# Nanobody Variants Against NusB

The target was the transcription antitermination protein NusB from Pseudomonadota.

Target sequence: MPAQDNSSVRARQGARDLLIKALYQWQLGGHDREELLEQFALEPEYAQIDKRYFRELLAAVIANVTSLDSLITTQADRDVKTVDVIGRAVLLLGLEELNSRPDVPTKVVINEAVELAKRYGAPDCFRFVNAVLDKAAKVIKGRSPSVGGG

Starting nanobody, numbered sequentially along the chain: QLQLVESGGGLVQAGGSLRLSCTASGSTYIMGWFRQGPGKEREFVASILWNGIITYYADSVKGRFTISRDNAKNTLYLQMNSLKSEDTAVYYCAAWLASDGGGSEPHWGKGTRVTVSS

In silico complex, binder last:
Amino acid sequence: MPAQDNSSVRARQGARDLLIKALYQWQLGGHDREELLEQFALEPEYAQIDKRYFRELLAAVIANVTSLDSLITTQADRDVKTVDVIGRAVLLLGLEELNSRPDVPTKVVINEAVELAKRYGAPDCFRFVNAVLDKAAKVIKGRSPSVGGG
Amino acid sequence: QLQLVESGGGLVQAGGSLRLSCTASGSTYIMGWFRQGPGKEREFVASILWNGIITYYADSVKGRFTISRDNAKNTLYLQMNSLKSEDTAVYYCAAWLASDGGGSEPHWGKGTRVTVSS
Repeated sequence: MPAQDNSSVRARQGARDLLIKALYQWQLGGHDREELLEQFALEPEYAQIDKRYFRELLAAVIANVTSLDSLITTQADRDVKTVDVIGRAVLLLGLEELNSRPDVPTKVVINEAVELAKRYGAPDCFRFVNAVLDKAAKVIKGRSPSVGGG
Repeated sequence: QLQLVESGGGLVQAGGSLRLSCTASGSTYIMGWFRQGPGKEREFVASILWNGIITYYADSVKGRFTISRDNAKNTLYLQMNSLKSEDTAVYYCAAWLASDGGGSEPHWGKGTRVTVSS
């Protein structure tokens, strides 16, 4: 496979991986967006990731968290407050990608989210994440971002 | 009800080391350490995910403290090296269960006192 294609895929995968870590810390530590951006810019792996993708998505998730949480509640048919911290982080990222990143195919968003859930989540987390994002993709696919964004 | 019991606190000279332990009465999803210094609010120190692959540290302790866990013993550790007088505090174990939501308060231990003398 071309090295340039693998490099771009790996850089974006790295950004998603670091985003899960940032969103996990955001939920636990109470740091604001700027504190998280400064902290994660110092991590060794930051040099190898898609930095713009990381920064823009972190900002967007935090800015849109209320509407993203509402989507989780609706599509999971349960209160987002009952969703564990890793599950919520993966869903917030995936929903934001589905809503604001039309250049990322739906199947890629879902597959990447499932892999993050397998890596970091509790044993059945990936099934839950897959089900929620699959349902959400059916209602977000229009050009009506107020459902996904707000 | 989940119970958390800290141990390992004590008096130590600046530059020294100390290892804290926290034993949980059952399995936990996320565990962490917080501390409260004299006249200060409780502050985050470190956290660790159930499988150990995510750890996070407050800037003030990075490079000096190491969090770890032994799931077979339901025990959380904090290795504290290069201790400073600013590290003097009551250290609290905190835990979240997989059933706890992202916005839920953790379960708290009673704390263990660490005093760093100059």

All structures and outcomes described here were predicted by computation, and none was measured in the laboratory.

## The surface around target Tyr24 and Ile86

The first mutant carried Y56W. Binder Tyr56 had hydrogen-bonded to the backbone of target Lys21 and lain against Lys21, Tyr24, Gln25 and Phe40. Predicted binding was essentially unchanged, and the starting design was retained. Tryptophan hydrogen-bonded to target Gln25 and touched Gln25, Gln39 and Phe40, apparently trading one set of contacts for another of similar worth.

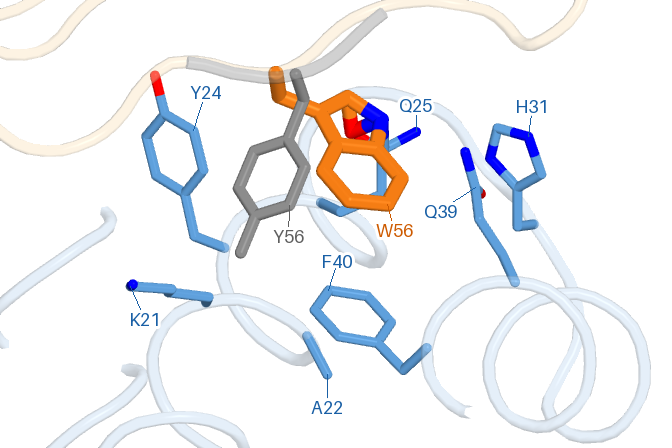
Y56W, with the old side chain in gray, the new one in orange, and target residues including Lys21, Gln25 and Phe40 in blue. Each close-up shows one of several predicted models, with close polar atoms joined by dashes; only those that persist from model to model count as bonds in the text.

S47I replaced a binder serine that hydrogen-bonded to target Tyr24. The mutant was a poorer predicted binder and was set aside. No reliable model of its complex emerged, but isoleucine lacks a hydroxyl, so loss of that bond was a plausible cause.

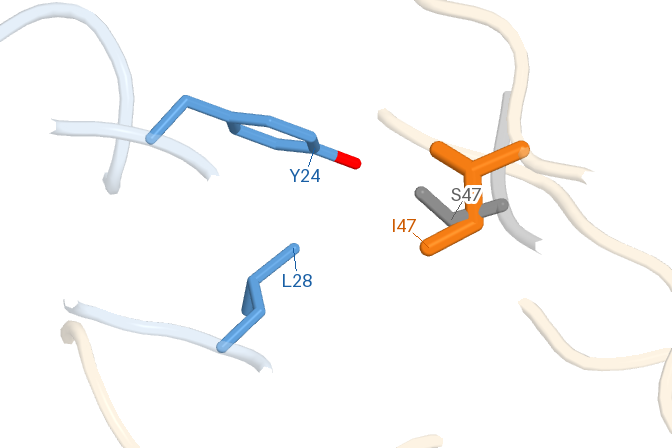
S47I beside target Tyr24 and Leu28.

In L49Q, the binder leucine resting against target Ile86 and Tyr120 became glutamine. This mutant came out behind the starting design in the prediction. Its placement on NusB was uncertain, though a polar amide would probably be a poor partner for those two largely nonpolar side chains.

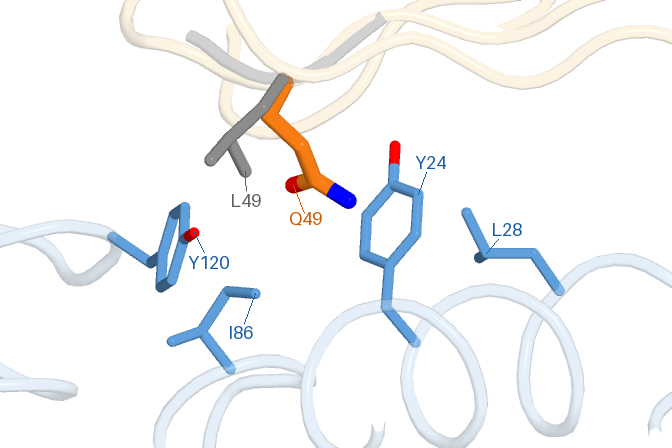
L49Q, overlaid on the earlier design's pose, near target Ile86 and Tyr120.

Y29P removed a binder tyrosine that hydrogen-bonded to target Asp84 and contacted Asp84, Ile86 and Ala122. The substitution was predicted to diminish binding and was dropped. The complex could not be modelled with confidence. Proline offers neither an aromatic ring nor a hydroxyl, and it may also have distorted the binder's loop.

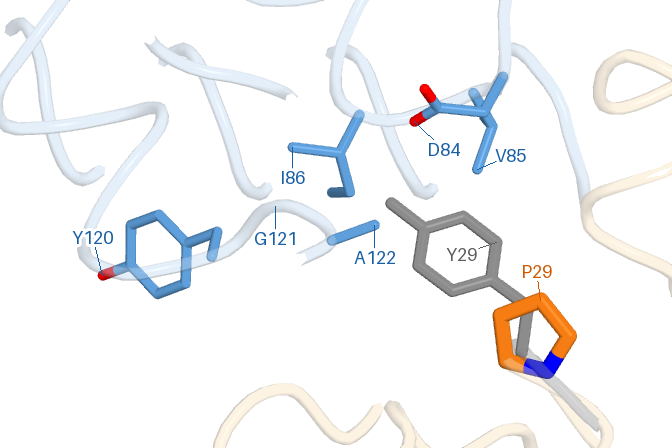
Y29P, overlaid on the earlier design's pose, near target Asp84, Ile86 and Ala122.

## Target Tyr120 and the neighboring loops

I53A shortened a binder side chain that leaned on target Tyr120. The mutant was predicted to bind far more tightly and became the best design so far. Alanine still touched Tyr120, while a backbone hydrogen bond between binder Gly101 and target Lys81 disappeared. These contacts did not explain the gain, although a smaller residue may have let the binder's loop settle more comfortably.

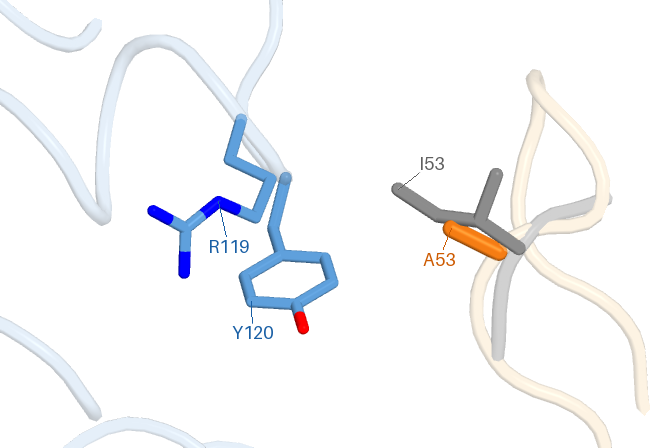
I53A next to target Arg119 and Tyr120.

On this Ala53 background, I54W enlarged a binder residue that sat against target Lys21, Tyr24 and Tyr120. The result was a much poorer predicted binder, so Ile54 stayed. Tryptophan kept all three neighbors and also reached target Ile20 and Ile86. Touching more residues need not mean fitting better, and the indole was probably too bulky for this space.

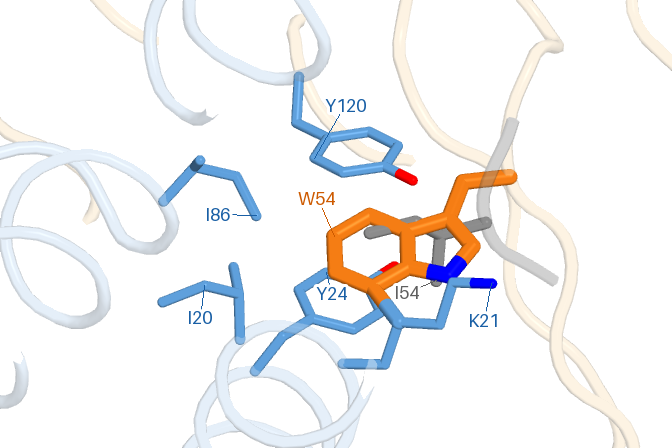
I54W among target Ile20, Lys21, Tyr24, Ile86 and Tyr120.

Y29N put a short amide in place of the binder tyrosine that bonded to target Asp84 and covered Ile86 and Ala122. In the prediction it fell far behind the best design so far. Asparagine only grazed Asp84, which suggested that hydrogen-bonding ability was of little use without tyrosine's reach and broad ring.

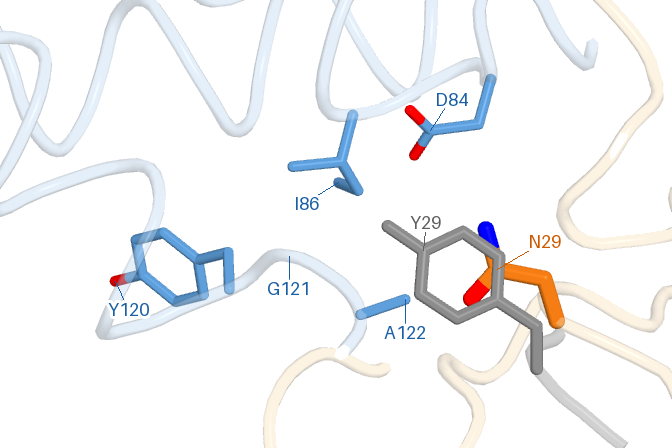
Y29N with target Asp84, Ile86 and Ala122.

## From target Val80 to Arg88, and across to Leu28

G102F added a side chain to binder Gly102, whose backbone hydrogen-bonded to that of target Val83. The substitution was predicted to boost binding greatly and was carried forward with Ala53. The backbone bond survived, and the new ring nestled against target Val80, Lys81, Val85 and Arg88, although binder Ile30 lost touch with Val85. The gain probably came from burying nonpolar surface, which the long carbon chains of lysine and arginine can supply alongside the valines.

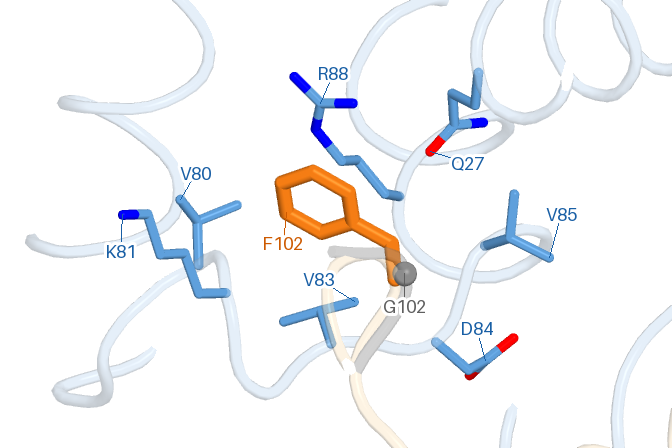
G102F amid target Val80, Lys81, Val83, Val85 and Arg88.

L49R introduced a positive charge where the binder's leucine met target Ile86 and Tyr120. This mutant was predicted to bind much more weakly and was discarded. As with glutamine, no dependable binding geometry was found. Together, the two results suggested that this patch favored a hydrophobic partner, since burying a polar group means stripping away its water.

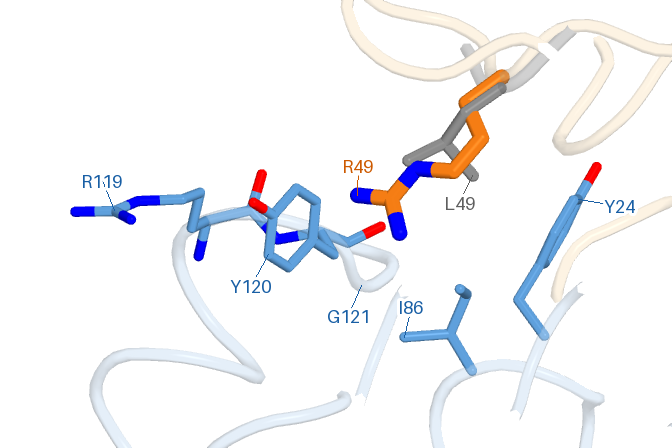
L49R, overlaid on the earlier design's pose, near target Tyr24, Ile86 and Tyr120.

E105F changed a binder glutamate that had no consistent contact with the target. The mutant came out ahead in the prediction, and Phe105 joined Ala53 and Phe102 in the best design so far. Its ring lay against target Leu28, which binder Trp96 now also touched. Hydrogen bonds appeared from binder Tyr29 to the backbone of target Ala122, and from binder Tyr56 to target His31. Covering the leucine likely helped, though these accompanying adjustments may have contributed.

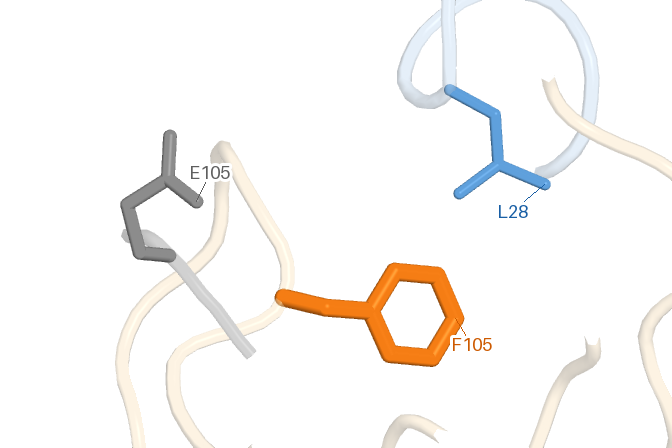
E105F beside target Leu28, with the previous binder overlaid on the new pose.

## Hydrogen bonds to target Asp84 and Tyr24

Y29I placed a branched hydrocarbon at binder position 29. By now the tyrosine there hydrogen-bonded to target Asp84 and the Ala122 backbone, and it fitted against both residues as well as Ile86 and Gly121. Predicted binding was sharply diminished, and tyrosine was kept. Isoleucine touched only Ala122, and binder Trp96 lost contact with target Val85. Hydrophobicity alone seemed insufficient here.

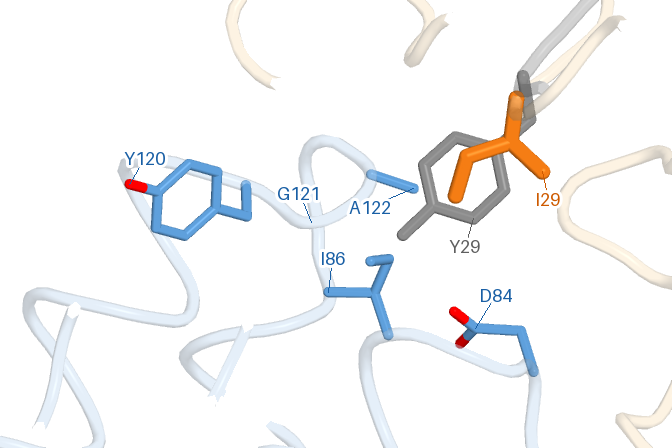
Y29I near target Asp84, Ile86, Gly121 and Ala122.

Y29R exchanged the same binder tyrosine, with its bonds to target Asp84 and Ala122, for arginine. It was a far poorer predicted binder than the best design so far. Arginine can in principle pair with aspartate, but there was no trustworthy structure to support such a pairing. The proline, asparagine, isoleucine and arginine results all pointed to a need for tyrosine's combination of flat ring and hydroxyl.

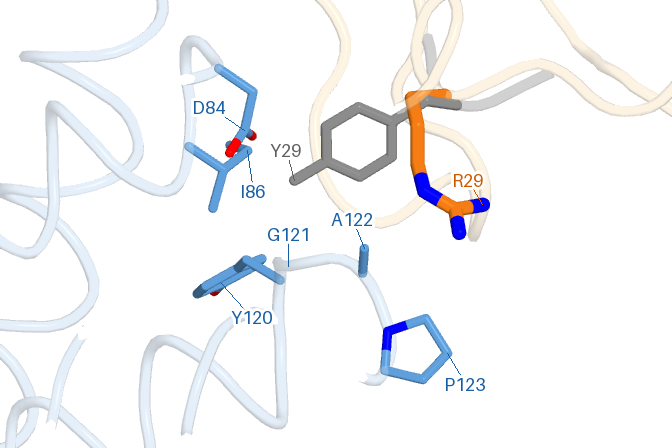
Y29R with target Asp84, Ile86, Ala122 and Pro123.

S47W swapped the binder serine bonded to target Tyr24 for tryptophan. The prediction put this mutant far behind, and it was not taken further. The indole contacted target Tyr24 and Leu28 without the hydrogen bond. Binder Tyr56 gained a bond to target Gln39 but left Leu28, and binder Trp96 separated from target Val85. As with isoleucine, a larger side chain seemed unable to stand in for the small hydroxyl-bearing one.

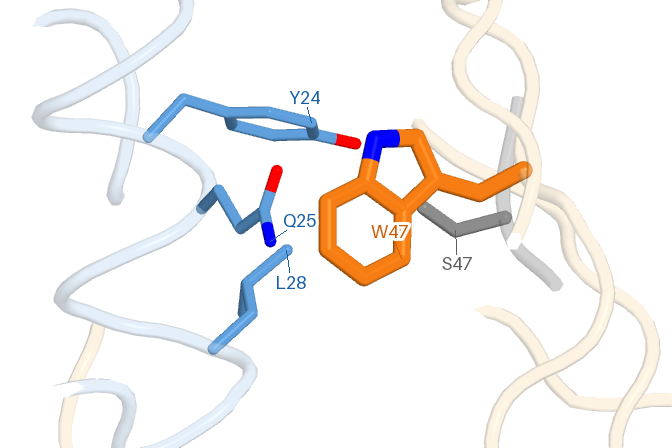
S47W beside target Tyr24, Gln25 and Leu28.

## The regions near target Arg119 and Val83

A53I restored the original isoleucine where the binder's alanine touched target Tyr120. The mutant was predicted to bind more weakly, so alanine remained. Isoleucine contacted target Arg119 as well as Tyr120, to no apparent benefit. The preference for the smaller residue thus held in a second background, perhaps because space was tight.

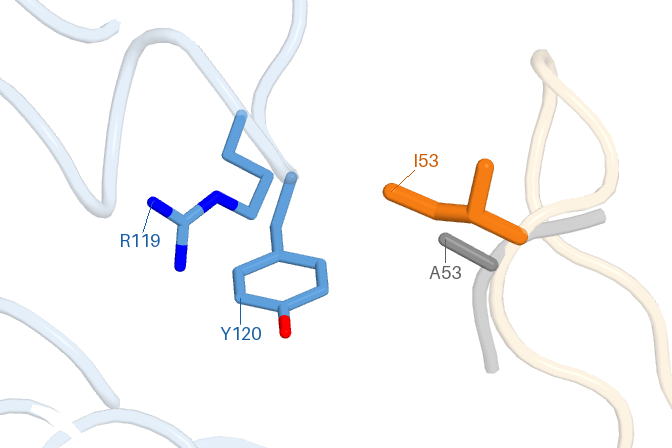
A53I next to target Arg119 and Tyr120.

D100S removed the charge from binder Asp100, which only brushed target Val83 and Asp84. This substitution was predicted to diminish binding and was left out. Serine made equally faint contact, but binder Trp50 lost its bond to the backbone of target Gly121, and binder Trp96 no longer met target Val85. The effect may have been indirect, with aspartate helping to shape the binder's own loop.

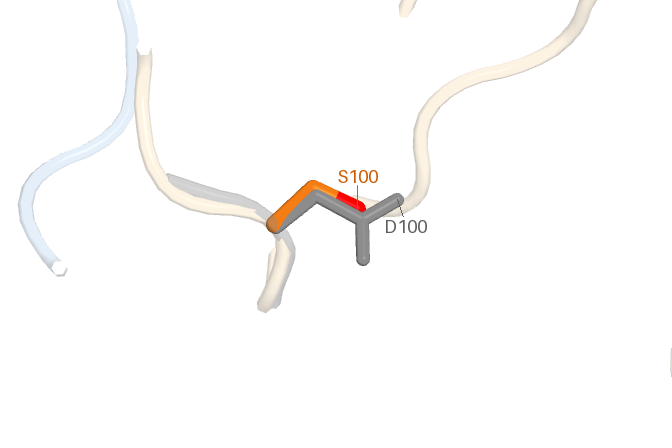
D100S, with no target residue near enough to be drawn.

W50L replaced a binder tryptophan that hydrogen-bonded to the backbone of target Tyr120 and Gly121. Much weaker binding was predicted, and Trp50 was retained. Leucine made no lasting contact with the target, and a new bond from binder Tyr29 to the Tyr120 backbone did not appear to compensate. The likely cost was the lost hydrogen bonding, which a leucine side chain cannot provide.

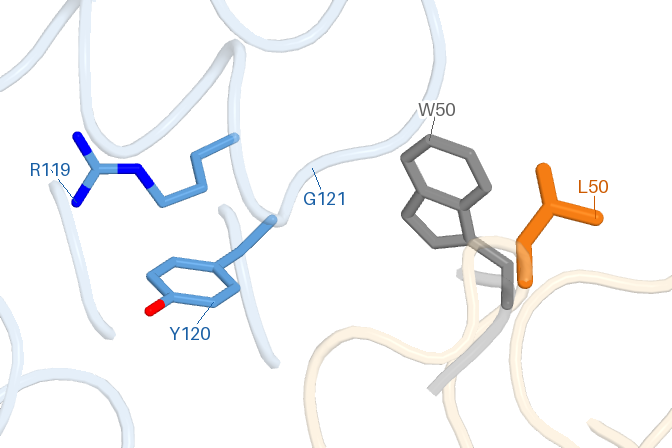
W50L near target Arg119, Tyr120 and Gly121.

## The whole interface

The best design overall carried I53A/G102F/E105F. It was predicted to bind far more tightly than the starting nanobody, and its interface was modelled with confidence.

Final sequence: QLQLVESGGGLVQAGGSLRLSCTASGSTYIMGWFRQGPGKEREFVASILWNGAITYYADSVKGRFTISRDNAKNTLYLQMNSLKSEDTAVYYCAAWLASDGFGSFPHWGKGTRVTVSS

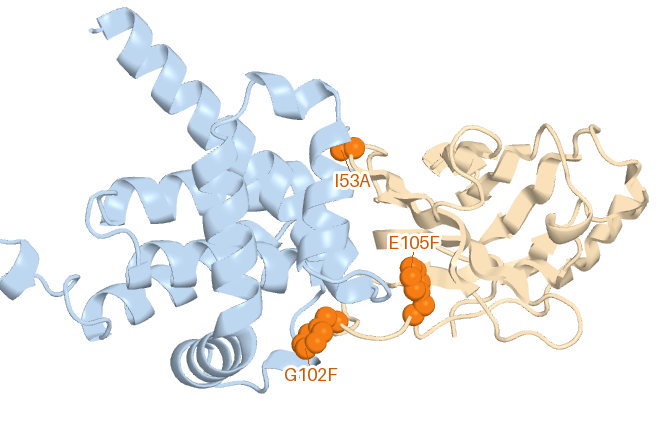
The final complex, with NusB in pale blue, the nanobody in pale orange and the side chains of I53A/G102F/E105F as orange spheres.

The predictions favored a binder that combined specific hydrogen bonds with well-sized hydrophobic side chains. The polar anchors were binder Tyr29 at target Asp84 and Ala122, a small Ser47 at target Tyr24, and Trp50 at the backbone of target Tyr120 and Gly121. Medium aliphatic residues suited binder positions 49 and 54, both against target Tyr120, while alanine suited position 53. Phenylalanine was favored at binder position 102, by target Val80 and Val85, and at 105, over target Leu28. Binder position 56 accepted tyrosine or tryptophan in the starting design, and Asp100 was preferred to serine despite scant contact.

The changes to avoid in the binder, according to the predictions, were polar or charged residues at 49, extra bulk at 47, 53 or 54, and the loss of the hydrogen-bonding aromatic residues at 29 and 50.